# Editing a minibinder against a FAS1-like dehydratase domain

The binder covered an exposed strand edge, along with nearby helices and loops, on a FAS1-like dehydratase domain-containing protein from Paenibacillaceae. It was a 75-residue minibinder with one strand and three helices.

Target sequence: MNKIRFQVQLTTENIVQYAHSIASPLQRIGGAAVAPSTMPVTFWKTADVPWLPLKAAMIHGTQQFTYHAPLMAGMNLNCELSLVAVKHKAGRSGLLMFYTHSLICYHRDKPIAEAETVLIGRGEMI

Starting binder: MAWMTKKLDFLDEDGEPLDSDERLEKFLRAENKEMSKELKKKMKKYKKAVRKMKENGESITPANIVDAIEKVNAQ

Folding the sequences together gives this model.
């Protein structure tokens, strides 16, 4: 299984809490709080990801975000997380495993935000 | 697509992970600051589009705001 789906409800409270955690000023459009642009990094923290049984031990390698429109309070997002590549490389202290993820967030059946995340695990290949 | 971040890279020159929670937080703060600048360049047009929605009696909902923004982005 290389794909999971889950929902994210964007609330003003969640947006404000994240903005405070990264010292971001809050922006608004039409009275709706706008999520800081790095917020999708948090969307799957609590999800069970079957290909990452030790998710908490993973190291963040790379991150990229793509937006078609801003994320705003009041949105319900249908998110799809996929494992799109697994690579390994010899590191200074043993083998490193690189897990590339694609997150697509849909608002009303249209992509609105996307993220690529590479997580790095140590030497449990095999 | 309206805009995209540059790739944030938490690896050293040899491709080894930079193992620090503080470093990740620092990168997220810096990248959010850059993305906010990109969004700010577009915000005048987006807020104008929402103002026109209000003048036309349209409901101000996230869905309607996105539709207006998408029309602006297509121009």
């Amino acid at each position: 299984m290389n794909k999971i789906r889950f929902q994210v409800q964007l609330t003003t409270e969640n947006i404000v809490q994240y903005a405070h955690s990264i010292a971001s000023p809050l922006q608004r459009i039409g009275g709706a709080a706008v999520a800081p642009s790095t917020m999708p990094v948090t969307f799957w923290k609590t999800a069970d990801v079957p290909w990452l049984p030790l998710k908490a031990a993973m190291i963040h390698g790379t991150q990229q975000f793509t937006y078609h429109a801003p994320l705003m309070a009041g949105m319900n997002l249908n998110c799809e997380l996929s494992l799109v590549a697994v690579k390994h490389k010899a590191g200074r202290s043993g083998l490193l495993m690189f897990y590339t993820h694609s997150l697509i967030c849909y608002h009303r059946d249209k992509p609105i935000a996307e993220a690529e995340t590479v997580l790095i695990g140590r030497g449990e290949m095999i | 697509m309206a805009w995209m971040t540059k790739k944030l890279d938490f690896l050293d020159e040899d491709g080894e992970p930079l193992d620090s929670d503080e470093r990740l937080e620092k990168f997220l703060r810096a990248e959010n600051k850059e993305m906010s600048k990109e969004l700010k360049k577009k915000m005048k047009k987006y807020k104008k589009a929402v103002r026109k929605m209000k003048e036309n009696g349209e409901s101000i909902t996230p869905a309607n705001i996105v539709d207006a923004i998408e029309k602006v982005n297509a121009q």

All structures and changes in binding were computed by a prediction model, and none was measured. Edits always name binder residues, and the starting design served as the first running best.

## Trial 1

Pro62→Leu + Ala63→Ser changed the third helix, where the proline lay against target Gly74 and Met75 and the alanine against target Arg108. Predicted affinity was higher, and the variant became the running best. Leu62 added target Met72 to its neighbours, while Ser63 only grazed the arginine. The extra hydrophobic contact may have helped, though neither edit was tested alone.

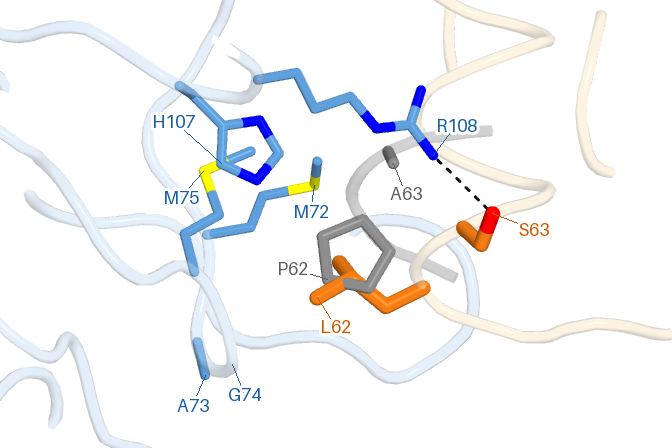
Pro62→Leu + Ala63→Ser near target Met72, Gly74, Met75 and Arg108, with old side chains gray, new ones orange and target residues blue. Throughout, dashed lines are the polar contacts of just the one model drawn; the text counts only contacts that most of the models share.

## Trial 2

Thr5→Lys + Asp67→Ser + Glu70→Tyr spanned the strand and third helix. Thr5 had hydrogen-bonded to target Gln64 and Phe65. Both acids had formed salt bridges with target Arg108, and Glu70 another with target Lys110.

The variant was predicted to bind far better, and all three edits were carried forward. Lys5 touched target Thr66, Ser67 hydrogen-bonded to target Lys45, and Tyr70 rested against target Gln17, Tyr18 and Ser21. The third helix now occupied a different patch. Removing the acids plausibly released it, while the aromatic ring suited the target helix it reached, but individual contributions were not separated.

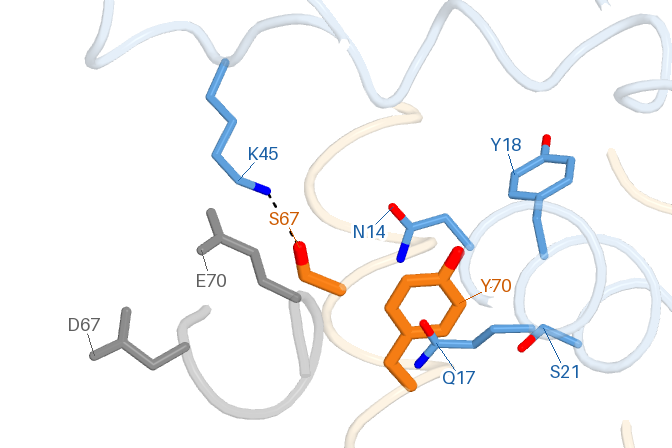
Glu70→Tyr + Asp67→Ser near target Gln17, Tyr18, Ser21 and Lys45, with the old binder overlaid on the new pose.

## Trial 3

In Met1→Gln + Glu34→Gln + Lys40→Glu, the terminal methionine had brushed target His68, while loop residue Glu34 and second-helix Lys40 had no lasting target contact. Predicted affinity was about the same, so the running best stood. The replacements found no new partners, and binder Trp3 stopped packing against target Tyr67 at no evident cost.

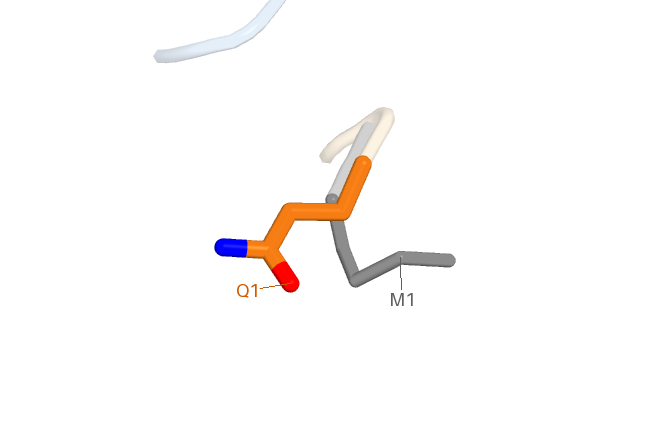
Met1→Gln, with no target residue near enough to draw.

## Trial 4

Met1→Gln + Lys40→Glu repeated two of those edits, at the terminus near target His68 and at the contact-free helix position. Predicted binding hardly moved, and the pair was not kept. Contacts were unchanged, suggesting that both side chains lay outside the working interface.

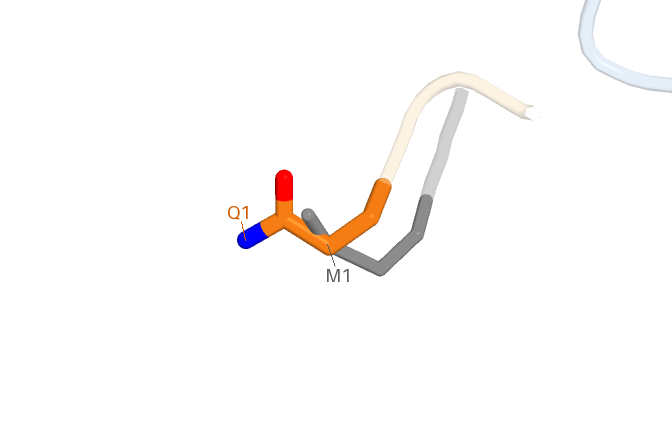
Met1→Gln, shown without target residues because none lay close enough.

## Trial 5

Tyr46→Thr + Ser59→Asp replaced a second-helix tyrosine hydrogen-bonded to the backbone of target Ser21, and a loop serine that touched target Ala57 and Met58 and bonded to the latter's backbone. Predicted affinity was far lower, and both edits were dropped.

Thr46, probably too short, made no stable contact. Asp59 kept the serine's contacts and added a bond to target Thr46, but binder Ser67 and Asn73 lost their hydrogen bonds. Either the missing tyrosine or the new charge could have been responsible.

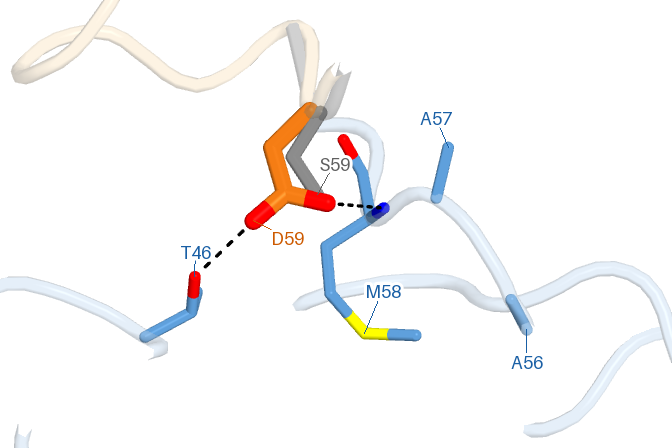
Ser59→Asp beside target Thr46, Ala57 and Met58.

## Trial 6

Met1→Gln + Glu34→Gln + Leu39→Gly combined two peripheral edits with removal of a second-helix side chain resting on target Ala23. The variant was predicted to bind about as well and was not adopted. Gly39 scarcely reached the alanine, and binder Asn32 lost its bond to the backbone of target Ile22, so both contacts appeared dispensable.

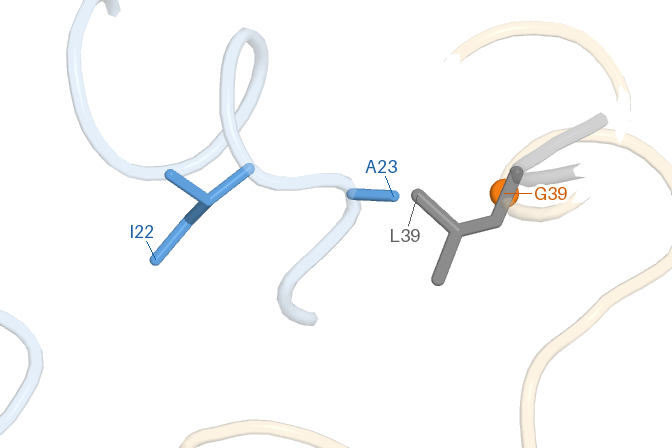
Leu39→Gly beside target Ile22 and Ala23.

## Trial 7

Asp14→Glu + Asn32→Asp + Asn64→His altered two loops and the third helix. Asp14 had a salt bridge to target Arg92 and a backbone bond to target Lys89, Asn32 bonded to target Ile22, and Asn64 had no regular partner. Predicted affinity stayed level, leaving the running best in place.

Glu14 preserved both interactions, as suited another acid. Asp32 lost its bond, His64 met target Thr46, and binder Glu31 stopped packing against target Thr38. These changes were presumably small or offsetting.

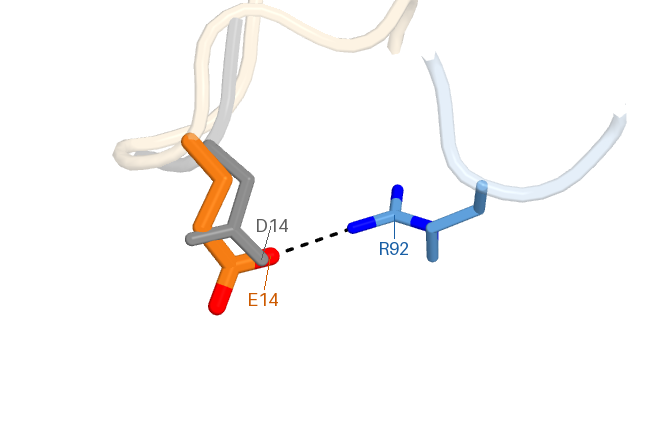
Asp14→Glu beside target Arg92.

## Trial 8

Glu31→Arg + Tyr46→Leu changed the first and second helices. Glu31 had nestled among target Ile22, Pro36, Ser37 and Thr38, hydrogen-bonding to the backbone and side chains of the last two. Tyr46 had bonded to target Ser21. This variant was predicted to bind far worse and was discarded.

The pose shifted, leaving Arg31 with only target Ile22 and placing Leu46 against target Ile29. Arginine's side chain cannot accept hydrogen bonds as a carboxylate does, which probably mattered, although the lost tyrosine could also have contributed.

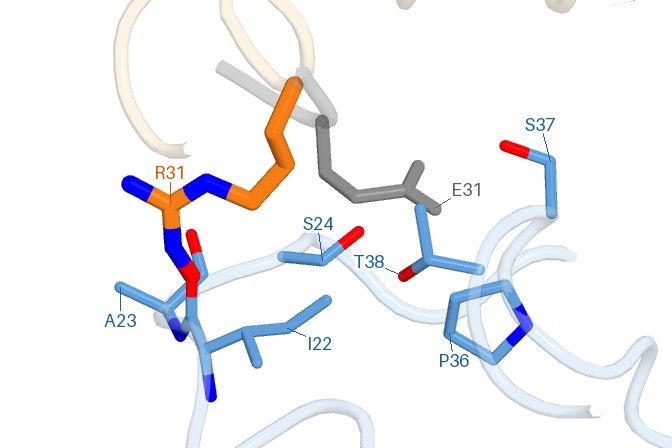
Glu31→Arg near target Ile22, Pro36, Ser37 and Thr38.

## Trial 9

Lys6→Leu + Arg23→Tyr + Glu31→Gln involved the strand and first helix. Lys6 had paired with target Phe65 and bonded to target Ser37, Arg23 had touched target Ile59, and Glu31 had held target Ser37 and Thr38. Predicted affinity was lower, and the running best remained.

Tyr23 gained a bond to the backbone of target His60. However, Leu6 lost target Ser37, and Gln31 hydrogen-bonded only to that serine's side chain. The thinner polar network likely outweighed the gain.

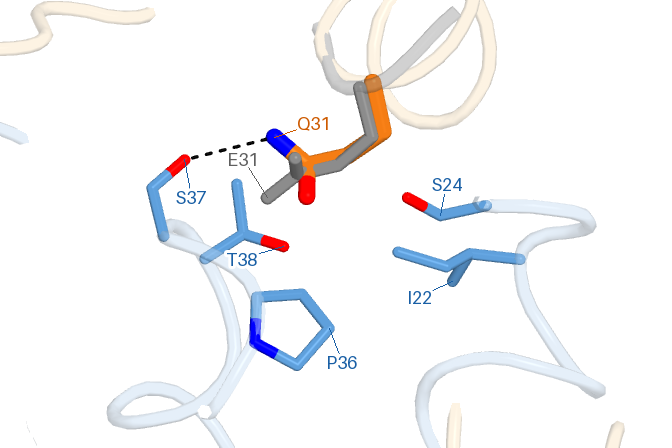
Glu31→Gln near target Ile22, Ser37 and Thr38.

## Trial 10

Before Lys6→Asn + Glu16→Asp + Leu62→Ile, the lysine had engaged target Ser37 and Phe65, the loop glutamate target Gly91 and Arg92, and the leucine target Val41 and His60. The variant was predicted to bind worse and was set aside. Asn6 and Ile62 retained most contacts, while Asp16 traded the glycine contact and a bond to the arginine's backbone for salt bridges with target Lys89 and Arg92. The contacts did not clearly explain the decline.

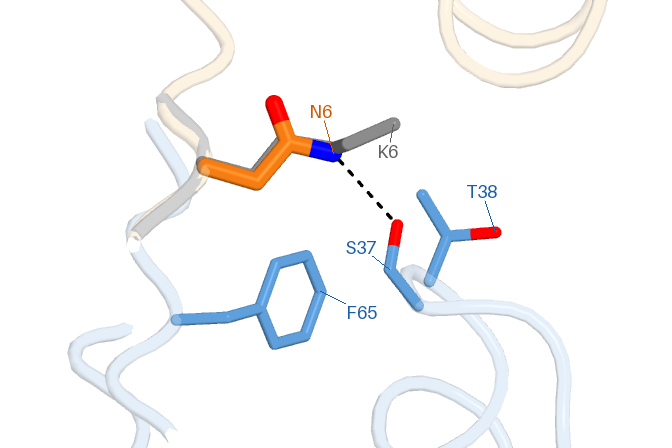
Lys6→Asn near target Ser37, Thr38 and Phe65.

## Trial 11

Asn32→Gln + Ser63→Glu + Ser67→Ala replaced residues hydrogen-bonded to target Ile22, Trp44 and Lys45, respectively. Predicted affinity was much lower, so none was kept. Gln32 retained its bond and touched target Ala23, but both serine bonds vanished and the pose shifted, with Glu63 just reaching target Arg108. The two serines may have helped seat the third helix.

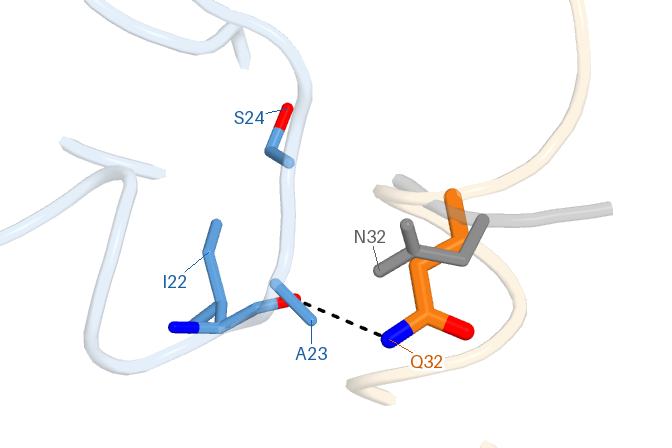
Asn32→Gln beside target Ile22, Ala23 and Ser24.

## Trial 12

Leu28→Phe + Glu31→Ile changed two first-helix neighbours of target Ile22, the glutamate also bonding to target Ser37 and Thr38. The pair was predicted to bind far worse and was rejected. Phe28 kept its partner, while Ile31 touched target Ile22, Ser24 and Thr38 without hydrogen bonds. Binder Lys6 and Tyr46 also lost bonds. Hydrophobic contact seemed a poor substitute for the carboxylate.

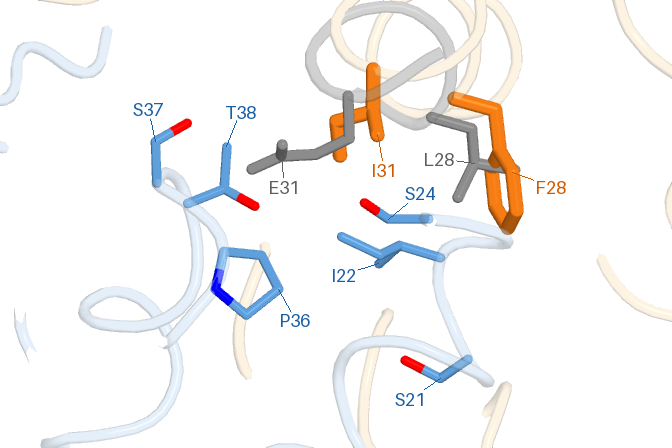
Glu31→Ile + Leu28→Phe near target Ile22, Ser24, Ser37 and Thr38.

## Trial 13

Leu8→His + Ser63→Thr altered a strand residue paired with target Gln63 and the serine bonded to the backbone of target Trp44. Predicted affinity came out lower, and neither edit was retained.

Both bonds survived. His8 added target Thr38 and Phe65, and Thr63 added target Val41 and Lys45, yet binder Lys6 and Ser67 lost their bonds to target Ser37 and Lys45. The new side chains may have displaced these neighbours.

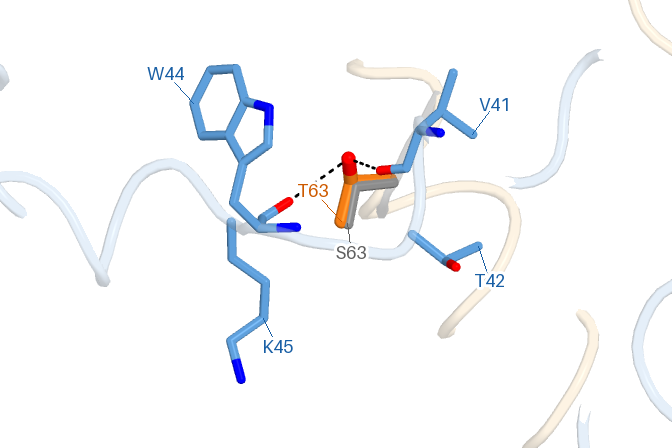
Ser63→Thr near target Val41, Trp44 and Lys45.

## Trial 14

Ala2→Tyr + Lys5→Met changed an alanine that skimmed target Thr66 through His68 and a strand lysine lying against target Thr66. Predicted binding was essentially unchanged, as was the running best. Tyr2 took up the threonine contact and Met5 touched target Gln64, suggesting that lysine was not required at binder position 5.

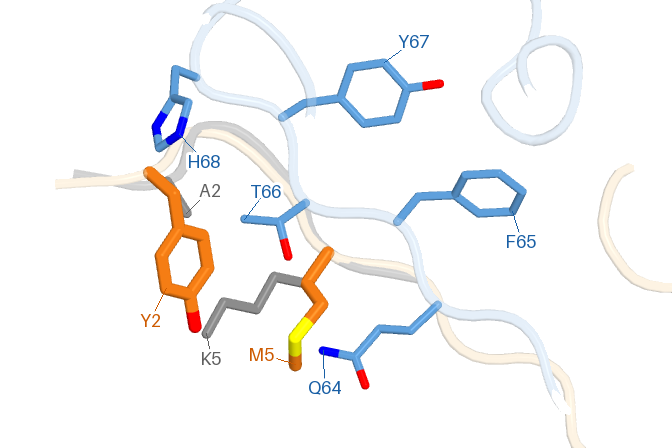
Ala2→Tyr + Lys5→Met along target Gln64 through His68.

## Trial 15

In Trp3→Gln + Lys5→Tyr + Glu31→Tyr, the strand tryptophan had covered target Tyr67 through Pro70, the lysine had touched target Thr66, and the glutamate had bonded to target Ser37 and Thr38. Predicted affinity was far lower, and the edits were dropped.

Gln3 kept only its backbone pairing, Tyr5 made glancing contacts, and Tyr31 merely leaned on target Thr38. Binder Lys6 and Tyr46 again lost bonds. Loss of the glutamate network was a likely cause, though it was not isolated.

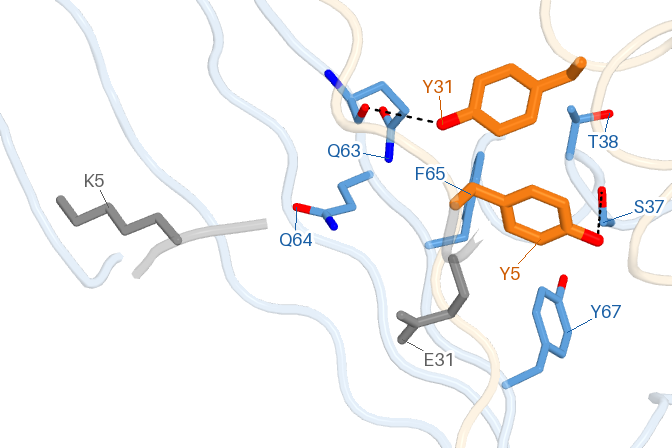
Glu31→Tyr + Lys5→Tyr near target Ser37, Thr38, Gln64 and Phe65, with the old binder overlaid on the new pose.

## Trial 16

Lys5→Thr + Leu62→Pro + Tyr70→Glu restored three starting residues. Lys5 had touched target Thr66, Leu62 target Val41 and His60, and Tyr70 target Gln17, Tyr18 and Ser21. The variant was predicted to bind far worse and was not carried forward.

Pro62, lacking an amide hydrogen, lost leucine's backbone bond to target His60. Glu70 offered only a bond to target Ser21, and binder Tyr46 and Ser63 lost their bonds. Weaker anchoring at both ends of the third helix was a plausible explanation.

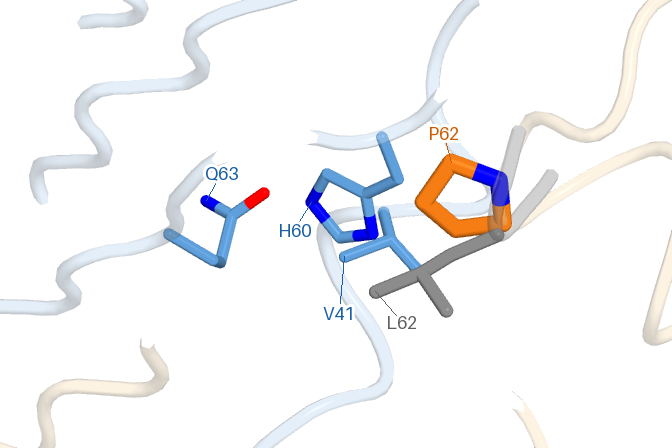
Leu62→Pro near target Val41, His60 and Gln63.

## Trial 17

Asp9→Ser + Ser59→Asp changed a strand residue in faint contact with target Gly61 and Thr62, and the loop serine against target Ala57 and Met58. Predicted affinity was much lower, so the running best held.

Ser9 remained marginal, but the pose shifted, Asp59 came away from the target, and binder Tyr46 lost its bond. Its presence in two large declines cast suspicion on Asp59, although it was never tested alone.

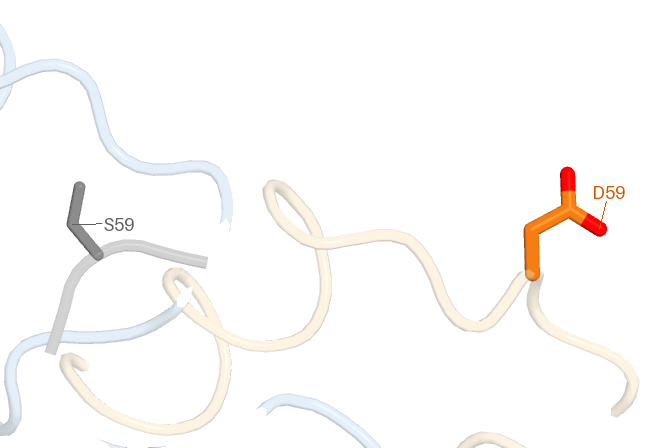
Ser59→Asp, with the old binder overlaid on the new pose and no target residue close enough to draw.

## Trial 18

Ala2→Thr + Trp3→Leu replaced the alanine skimming target Thr66 through His68 and the tryptophan covering target Tyr67 through Pro70. Predicted affinity was similar, and the edits were not adopted. Thr2 stayed peripheral. Leu3 kept the backbone pairing with target Tyr67 and still covered target His68 through Pro70, so a smaller hydrophobic side chain apparently sufficed.

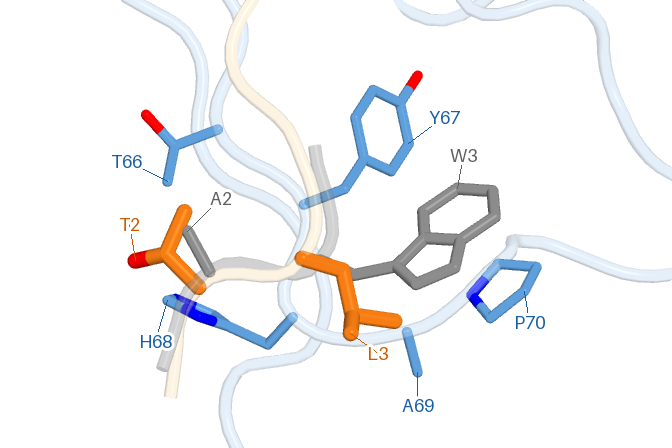
Trp3→Leu + Ala2→Thr along target Thr66 through Pro70.

## The best design

The best design came from trial 2 and carried Thr5→Lys + Pro62→Leu + Ala63→Ser + Asp67→Ser + Glu70→Tyr. It was predicted to bind far better than the start, with a confidently modelled interface.

Final binder: MAWMKKKLDFLDEDGEPLDSDERLEKFLRAENKEMSKELKKKMKKYKKAVRKMKENGESITLSNIVSAIYKVNAQ

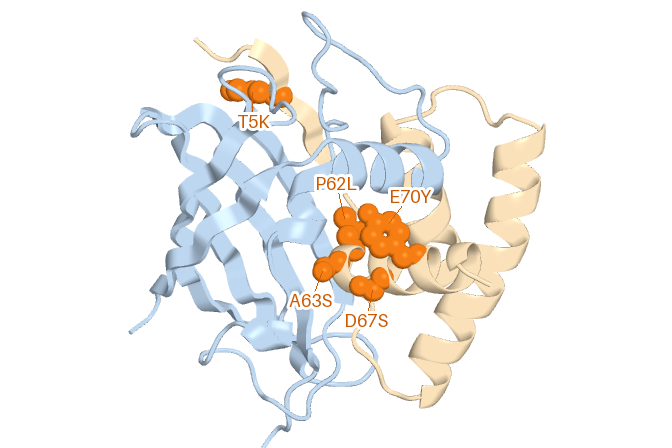
The final complex, with the target pale blue, the binder pale orange and side chains that differ from the start as orange spheres.

## What this target wanted from a binder

The predictions favored a binder whose residues 3, 4, 6, 8 and 10 paired backbone to backbone with the target strand from Gly61 to Tyr67. Tryptophan or leucine served at binder position 3, and either acid at position 14 met target Arg92. Binder Lys6 and Leu8 were best retained, although they were only changed alongside other edits.

The most consistent preference was for glutamate at binder position 31, accepting hydrogen bonds from target Ser37 and Thr38. Every variant with a basic, amide, aliphatic or aromatic replacement had lower predicted affinity, though each carried other edits. Binder Tyr46, reaching the backbone of target Ser21, and a small neutral Ser59 beside target Met58 also appeared favored.

On the binder's third helix, the predictions favored leucine with its free backbone amide at 62, small hydrogen-bonding serines at 63 and 67, and tyrosine at 70 against target Gln17, Tyr18 and Ser21. Binder positions 1, 2, 34, 39, 40 and 64 tolerated the changes tried. Judging from combined edits, the things to avoid were replacing Glu31, shortening Tyr46, placing proline at 62, enlarging Ser63, and putting acids at 59, 63 or 70.